Q: The target is a DUF5615 domain-containing protein from Alphaproteobacteria: MKFIIDSQLPPALAVRLTAMGHASWHIGELAALDAPDAAICALAAQRGCAIISKDADFLRLTMSHGVPLLWLRVGNCSNASLLDIVCGRMAVVVATFEGGERIVELR

The starting nanobody, numbered sequentially along its chain, is: EVQLVESGGGLVQAGGSLRLFCAASGFTFSDDLNAWLRQAPGKRREWVALIFPSGETFYADSVKDRFTISRDNAKNTVSLQMNSLKPEDTAIYFCARQNEDFKTLWGQGTQVTVSS

Predicted starting complex, target first:
Amino acid sequence: MKFIIDSQLPPALAVRLTAMGHASWHIGELAALDAPDAAICALAAQRGCAIISKDADFLRLTMSHGVPLLWLRVGNCSNASLLDIVCGRMAVVVATFEGGERIVELR
Amino acid sequence: EVQLVESGGGLVQAGGSLRLFCAASGFTFSDDLNAWLRQAPGKRREWVALIFPSGETFYADSVKDRFTISRDNAKNTVSLQMNSLKPEDTAIYFCARQNEDFKTLWGQGTQVTVSS
Repeated sequence: MKFIIDSQLPPALAVRLTAMGHASWHIGELAALDAPDAAICALAAQRGCAIISKDADFLRLTMSHGVPLLWLRVGNCSNASLLDIVCGRMAVVVATFEGGERIVELR
Repeated sequence: EVQLVESGGGLVQAGGSLRLFCAASGFTFSDDLNAWLRQAPGKRREWVALIFPSGETFYADSVKDRFTISRDNAKNTVSLQMNSLKPEDTAIYFCARQNEDFKTLWGQGTQVTVSS
């Protein structure tokens, strides 16, 4: 499954998910662009990607574009802890999306 | 060598029009996202317009209804039609392309100067 990683998340998440077989890209360096969230959702739809973000604003946008969202609500933690939490649960997350859910929330 | 070359910049009076062109060399546009950005003196570079391979377009609020981005796959070019130009549109305009792997290629920029 392919993922676009929101700019507020560490770029290392994209590298680690890709190494696990889930092609992933960090979007915060989209040509050093300040592209609006709606354009990011359109990009995800065009390229068959799900979005990973902490930002609740993506809930409405991903629903309207038919794009799957992994919504992270893990609180304040180190980047290393964030990576471990997300990567450790990724198999369940992918299975849930493949089962037809469009939003998966991780706490 | 893979590059983007901008052209069409120059000096124009307020209310006038310019058309910028961006030509790809060493590769052919396909599933690329194309963008125009601009940087005014002393300001951060800001996004102006995007065009997707589908033809879907997005514009910054400051240029909406005045600027039009288009892509010609047969000519391997992207253009920006700029109408009703204002002094605030004065900037260096950059063409950019992001490929399927999210790798970005930048042009060197072309100066647009709008005089009152």

A: All structures and binding effects described here are computed predictions, not laboratory measurements.

Q: What does F102E do to the binder?

A: F102, in CDR3, rests against the target's I4, W25, L43 and R47. With glutamate there, computed binding goes down, and the starting design remains the baseline. The mutant has no reliably predicted placement on the target, so its contacts are unknown. A likely reason is that a charged carboxylate is a poor substitute for an aromatic ring in a largely hydrophobic patch, even with an arginine nearby.

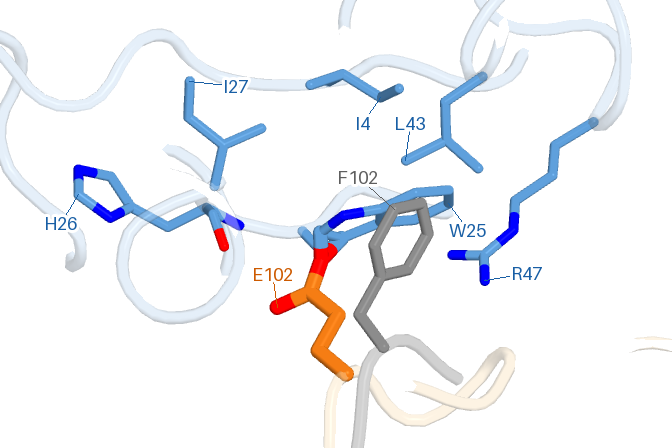
F102E near the target's I4, W25, L43 and R47, with the old side chain gray, the new one orange and target residues blue. Here and below, any dashes link polar atoms that lie close in one sampled model; the description keeps to bonds found in a majority of the models.

Q: What about Q98R, in the same loop?

A: Q98 makes a backbone hydrogen bond to the target's R47. Arginine is disfavored by the calculation, which again leaves the bound arrangement uncertain. A longer, positively charged side chain may be hard to fit so close to the target's own arginine.

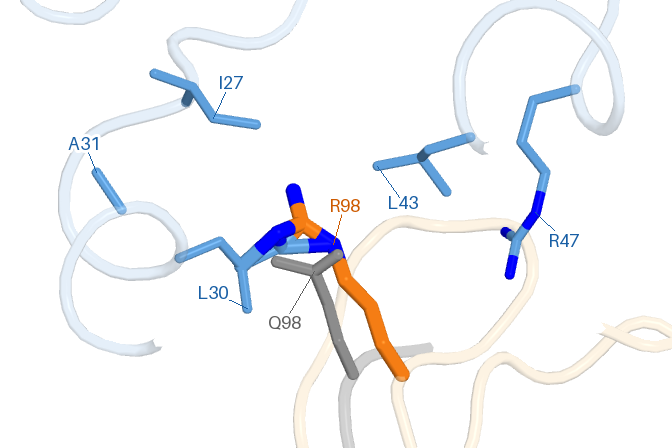
Q98R beside the target's I27, L30, L43 and R47.

Q: How does D101L fare?

A: D101, also in CDR3, only grazes the target's W25. Predicted affinity is essentially unchanged, so aspartate stays. Leucine makes the same marginal contact, which suggests that added hydrophobicity earns little unless the side chain actually settles against the target.

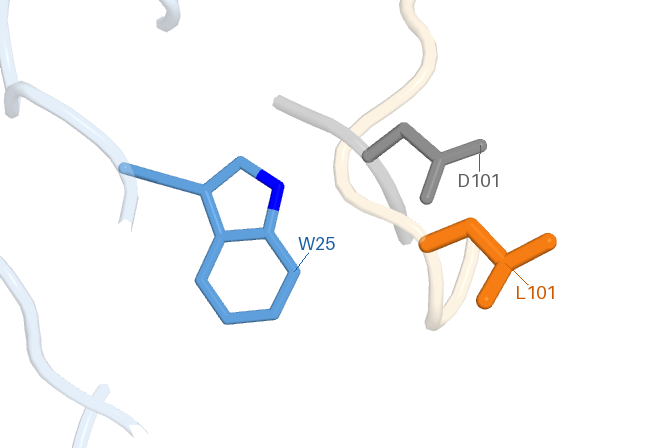
D101L next to the target's W25.

Q: And F52W+S54Y, in CDR2?

A: F52 lies against A39, A42 and L43 on a target helix, while S54 just reaches the target's Q46. The pair is predicted to diminish binding. No dependable complex emerges for this mutant. Two enlarged side chains may crowd the helix, but neither change can be blamed individually.

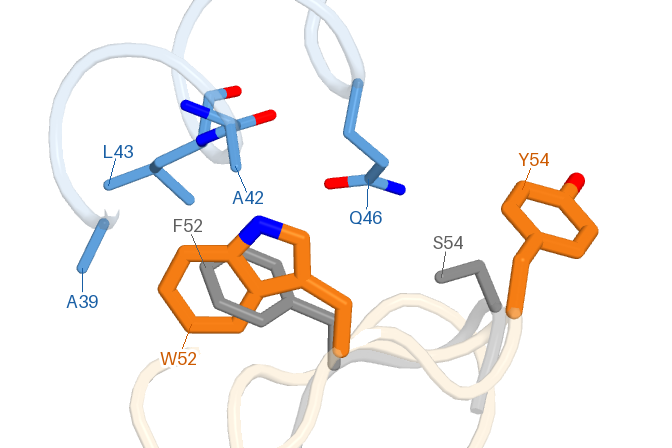
F52W+S54Y with the target's A39, A42, L43 and Q46.

Q: What happens with F58W?

A: F58, in CDR2, covers the target's A38, A39 and A42. Computed binding goes up, and this mutant becomes the baseline. Tryptophan keeps those contacts and extends to the target's P36. Elsewhere, the binder's L33 and P53 now meet the target's L43, and its S54 gains a backbone hydrogen bond to the target's Q46. Alanines leave a fairly flat helix face, which the broader indole ring probably covers more fully.

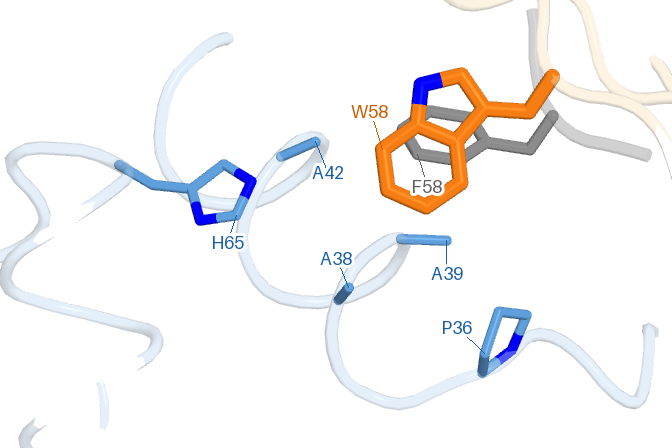
F58W alongside the target's P36, A38, A39 and A42.

Q: What is the effect of F52L+E100D?

A: In this baseline, F52 contacts the target's A39, A42, L43 and Q46, and E100 in CDR3 sits at the fringe of the target's W25 and R47. The predicted effect is positive, so both changes are carried forward.

L52 touches just A42 and Q46 on the target, and D100 remains peripheral. New hydrogen bonds link the binder's W47 to the target's D34 backbone, its Q98 to the target's R47, and its D101 to the target's W25, although F102 loses the target's L43. Smaller side chains may let the surfaces settle differently, but the contribution of each change is unresolved.

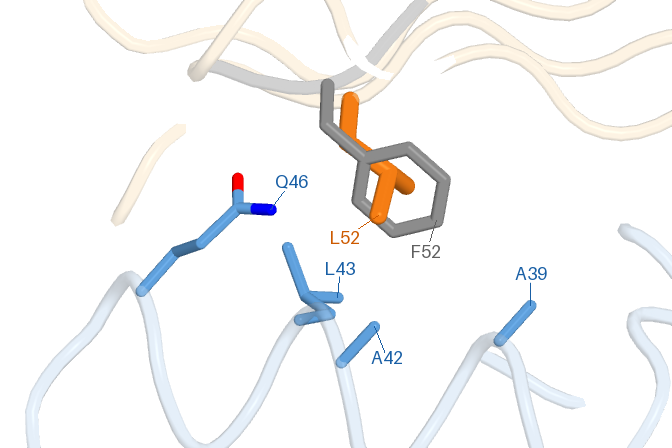
F52L with the target's A39, A42, L43 and Q46.

Q: How does Q98T compare with that baseline?

A: Q98 now leans on the target's L30 and L33 and hydrogen-bonds to its R47 through both backbone and side chain. Predicted affinity increases with threonine, which joins the baseline.

T98 retains only the L30 contact. However, the binder's T104 gains packing and a backbone hydrogen bond with the target's E29, and its L50 reaches the target's A39. The binder's L33 leaves the target's L43, and D101 loses a backbone hydrogen bond to the target's W25. The benefit may be indirect, with a compact residue letting CDR3 lie closer to E29.

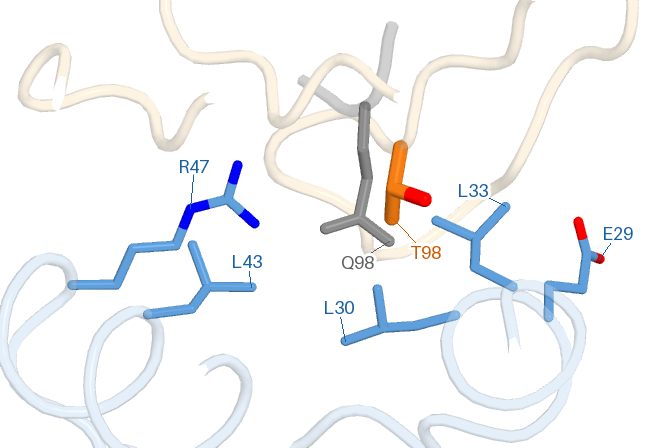
Q98T among the target's E29, L30, L33 and R47.

Q: Does E56Q make a difference?

A: E56, in CDR2, has only glancing contact with the target's A42 and Q46. Computed binding stays about level, and the change is not kept. Glutamine still skims A42. The binder's L52 picks up the target's L43, while W58 trades the target's A38 for P36 and A42. The charge at this edge position seems to matter little.

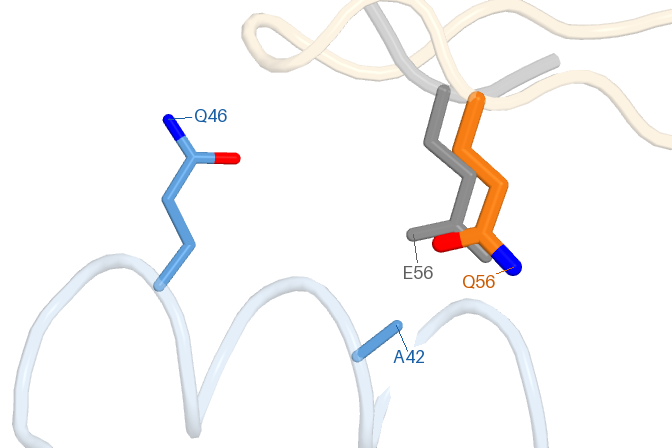
E56Q near the target's A42 and Q46.

Q: What about A35I in the binder's CDR1?

A: That alanine is only just within reach of the target's L33. Predicted affinity decreases, so alanine is retained. Isoleucine does press against that leucine, but the target's E29 loses its salt bridge with the binder's K103 and its packing with T104. The extra branched bulk may gain a local contact at the cost of displacing CDR3.

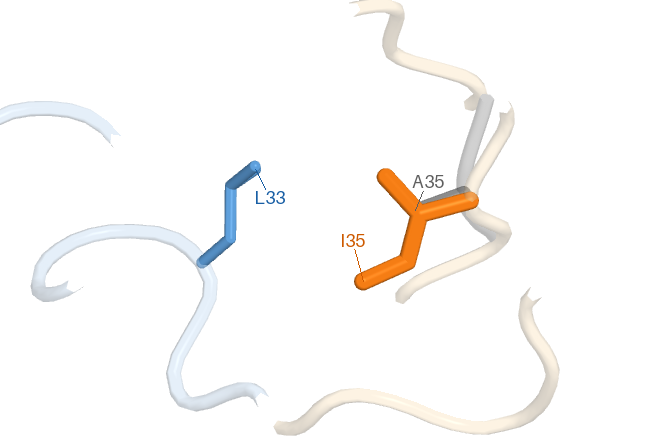
The binder's A35I beside the target's L33.

Q: How does L52D turn out?

A: The binder's L52 sits against the target's A42 and Q46. The predicted effect is negative. Aspartate forms a hydrogen bond to Q46 but gives up the leucine's packing, and the binder's S54 loses both its backbone hydrogen bond and its packing with Q46. The binder's L50 also parts from the target's A39, though F102 regains the target's L43. One new hydrogen bond probably cannot repay the cost of placing a charge against this mostly nonpolar helix face.

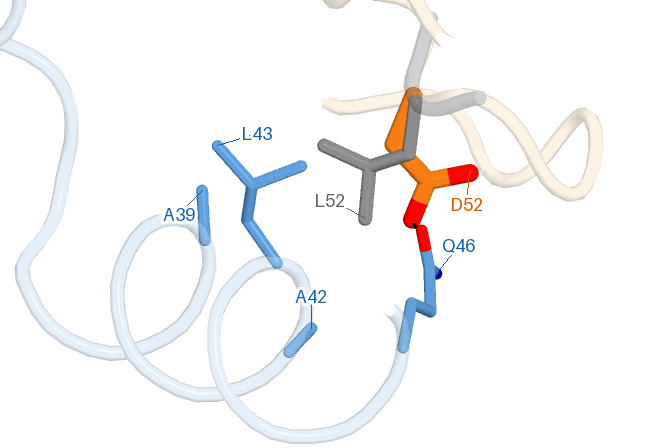
L52D facing the target's A39, A42, L43 and Q46.

Q: And F102Y?

A: At this point the binder's F102 nestles among the target's I4, W25, I27, L30 and R47. Tyrosine is favored by the calculation and enters the baseline. It touches the same residues, so the contacts do not explain the gain. It may help to keep the aromatic ring while adding a polar tip, but no new hydrogen bond is evident.

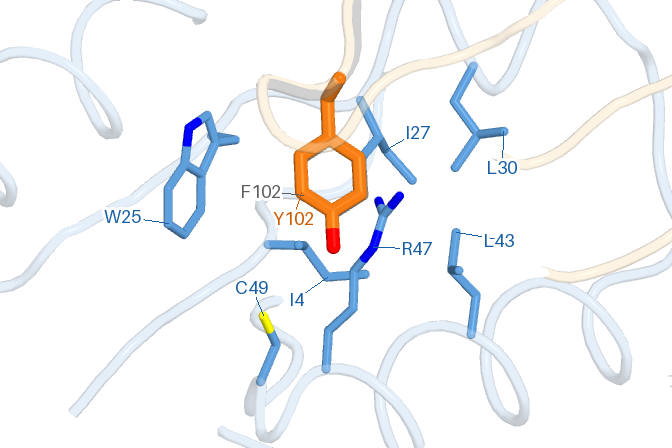
F102Y amid the target's I4, W25, I27, L30 and R47.

Q: What comes of E56D+Y102L?

A: The binder's E56 now donates no charge partner but does hydrogen-bond to the target's Q46, and Y102 occupies the target patch of I4, W25, I27, L30 and R47. Computed binding goes down, and neither change is kept.

The shorter D56 scarcely reaches Q46, and L102 holds on to only W25 and R47. The target's R47 also loses its salt bridge with the binder's D31 and backbone hydrogen bonds with D31 and N99, while gaining one with D100. Loss of the aromatic ring is a plausible cause, consistent with F102E, but E56D could contribute too.

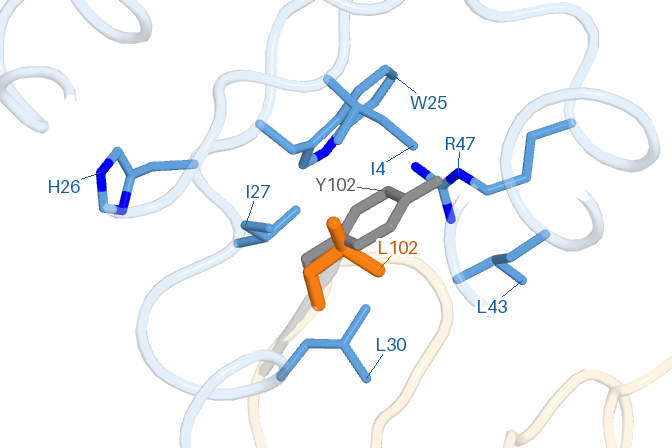
Y102L with the target's I4, W25, I27, L30 and R47.

Q: What does T98I do?

A: The binder's T98 rests on the target's L30. Predicted affinity decreases sharply. Isoleucine contacts both L30 and L33 of the target, and Y102 gains the target's L43. Yet the binder's L50, T104 and W106 lose their packing against the target's A35, E29 and A32, respectively. Since threonine also outdoes glutamine, and arginine fares poorly, this position seems to have little room, and a larger residue may push its neighbors off the target.

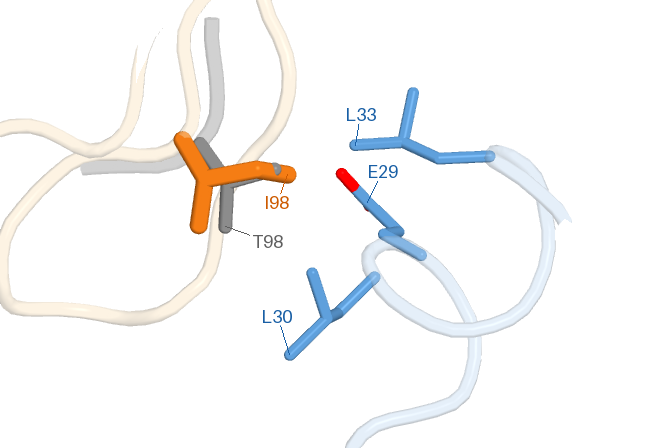
T98I next to the target's E29, L30 and L33.

Q: What if W58F restores the original residue there?

A: The binder's W58 currently lies over the target's A38 and A39. The reversal is disfavored by the calculation, so tryptophan stays. Phenylalanine touches the same alanines, but the binder's E56 loses its hydrogen bond to the target's Q46. This agrees with F58W and suggests that the larger ring helps seat the surrounding CDR2 residues.

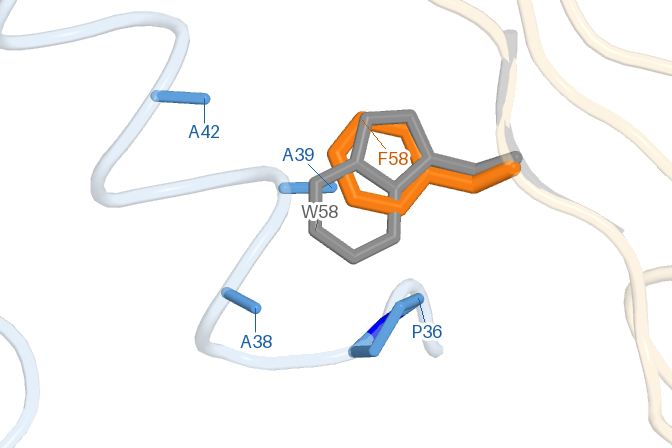
W58F by the target's P36, A38, A39 and A42.

Q: How about D101F?

A: In the present baseline, the binder's D101 has a hydrogen bond to the target's W25. Phenylalanine is predicted to diminish binding. It cannot make that bond and only brushes the tryptophan. The neutral result for D101L came before this bond appeared, which may explain why replacing aspartate carries a cost now.

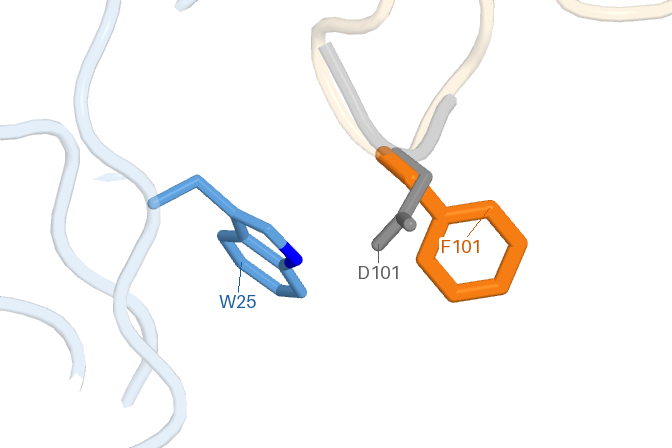
D101F near the target's W25.

Q: What is predicted for T104K?

A: T104, in CDR3, fits against the target's E29 and hydrogen-bonds to it, both through its own backbone and from its side chain to the E29 backbone. Computed binding goes down by a wide margin. Lysine forms a salt bridge with E29 and contacts the target's E29 and L33, but the threonine's hydrogen bonds disappear.

The binder's N99 and D101 also lose hydrogen bonds to the target's R47 and W25, and its W47 comes off the target's A35, although Y102 gains the target's L43. The long side chain probably disturbs the loop's close fit more than a charge pair can offset.

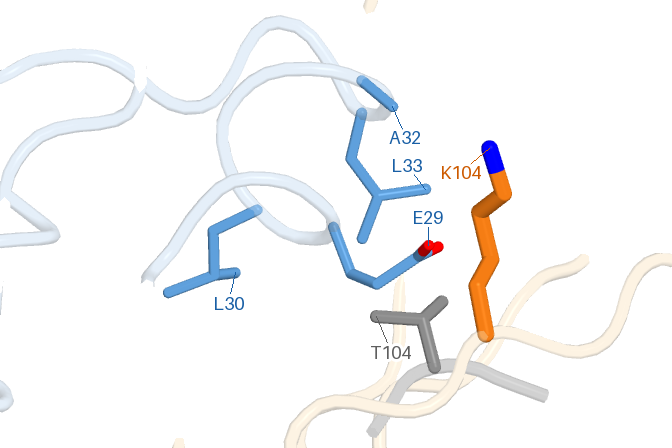
T104K alongside the target's E29, L30, A32 and L33.

Q: And T104S?

A: This replaces the same threonine, with its packing and hydrogen bonds at the target's E29. The predicted effect is neutral, and threonine remains in the baseline. Serine preserves all those interactions, while the binder's A35 and A96 gain contact with the target's L33. A small hydroxyl-bearing side chain appears to be what counts, with the methyl group dispensable.

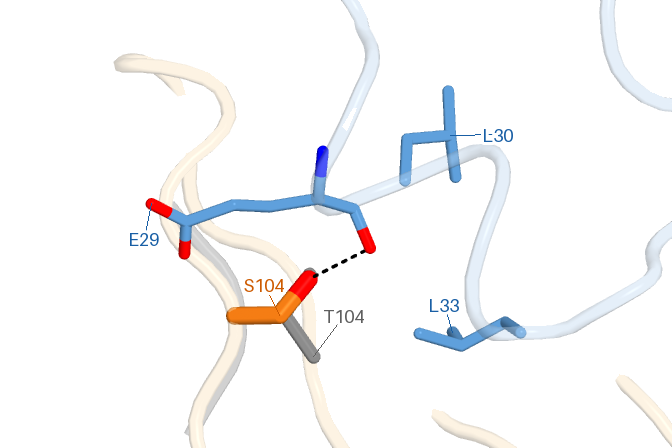
T104S with the target's E29, L30 and L33.

Q: Which design comes out best overall?

A: The one carrying F52L+F58W+Q98T+E100D+F102Y. Its predicted binding is far stronger than that of the starting nanobody, and its interface is modelled with confidence.

Its sequence is: EVQLVESGGGLVQAGGSLRLFCAASGFTFSDDLNAWLRQAPGKRREWVALILPSGETWYADSVKDRFTISRDNAKNTVSLQMNSLKPEDTAIYFCARTNDDYKTLWGQGTQVTVSS

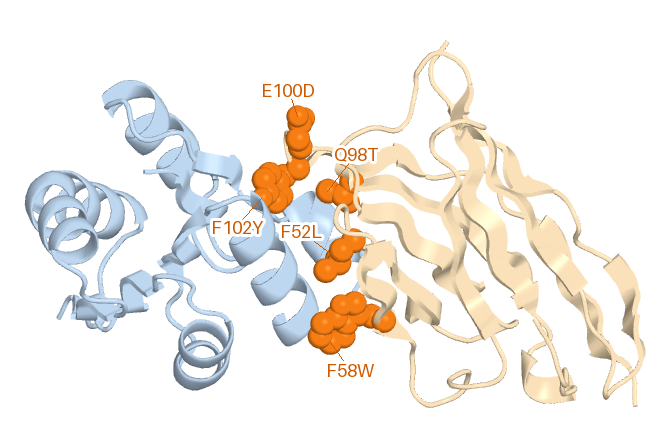
The whole final complex, with the target pale blue, the binder pale orange and side chains that differ from the start as orange spheres.

Q: So what does this target want from a binder?

A: In CDR3, the predictions favor an aromatic residue at 102, preferably tyrosine, against the target's I4, W25, I27, L30 and R47. They also favor compact threonine at 98, aspartate at 101 to hydrogen-bond with the target's W25, and threonine or serine at 104 beside the target's E29.

In CDR2, they favor tryptophan at 58 over the target's alanine-rich helix and a nonpolar residue at 52, although leucine's advantage over phenylalanine is seen only together with E100D.

Around these positions, the binder's D31 and N99 hold the target's R47, its S54 and E56 engage the target's Q46, and its K103 pairs with the target's E29. Framework residues L37, W47 and W106 cover the target's stretch from A32 to P36.

The predictions argue against negative charge at binder positions 52 and 102, extra bulk at 35, 98 and 104, and enlarging 52 and 54 together. A new contact tends not to pay when it costs neighboring residues theirs.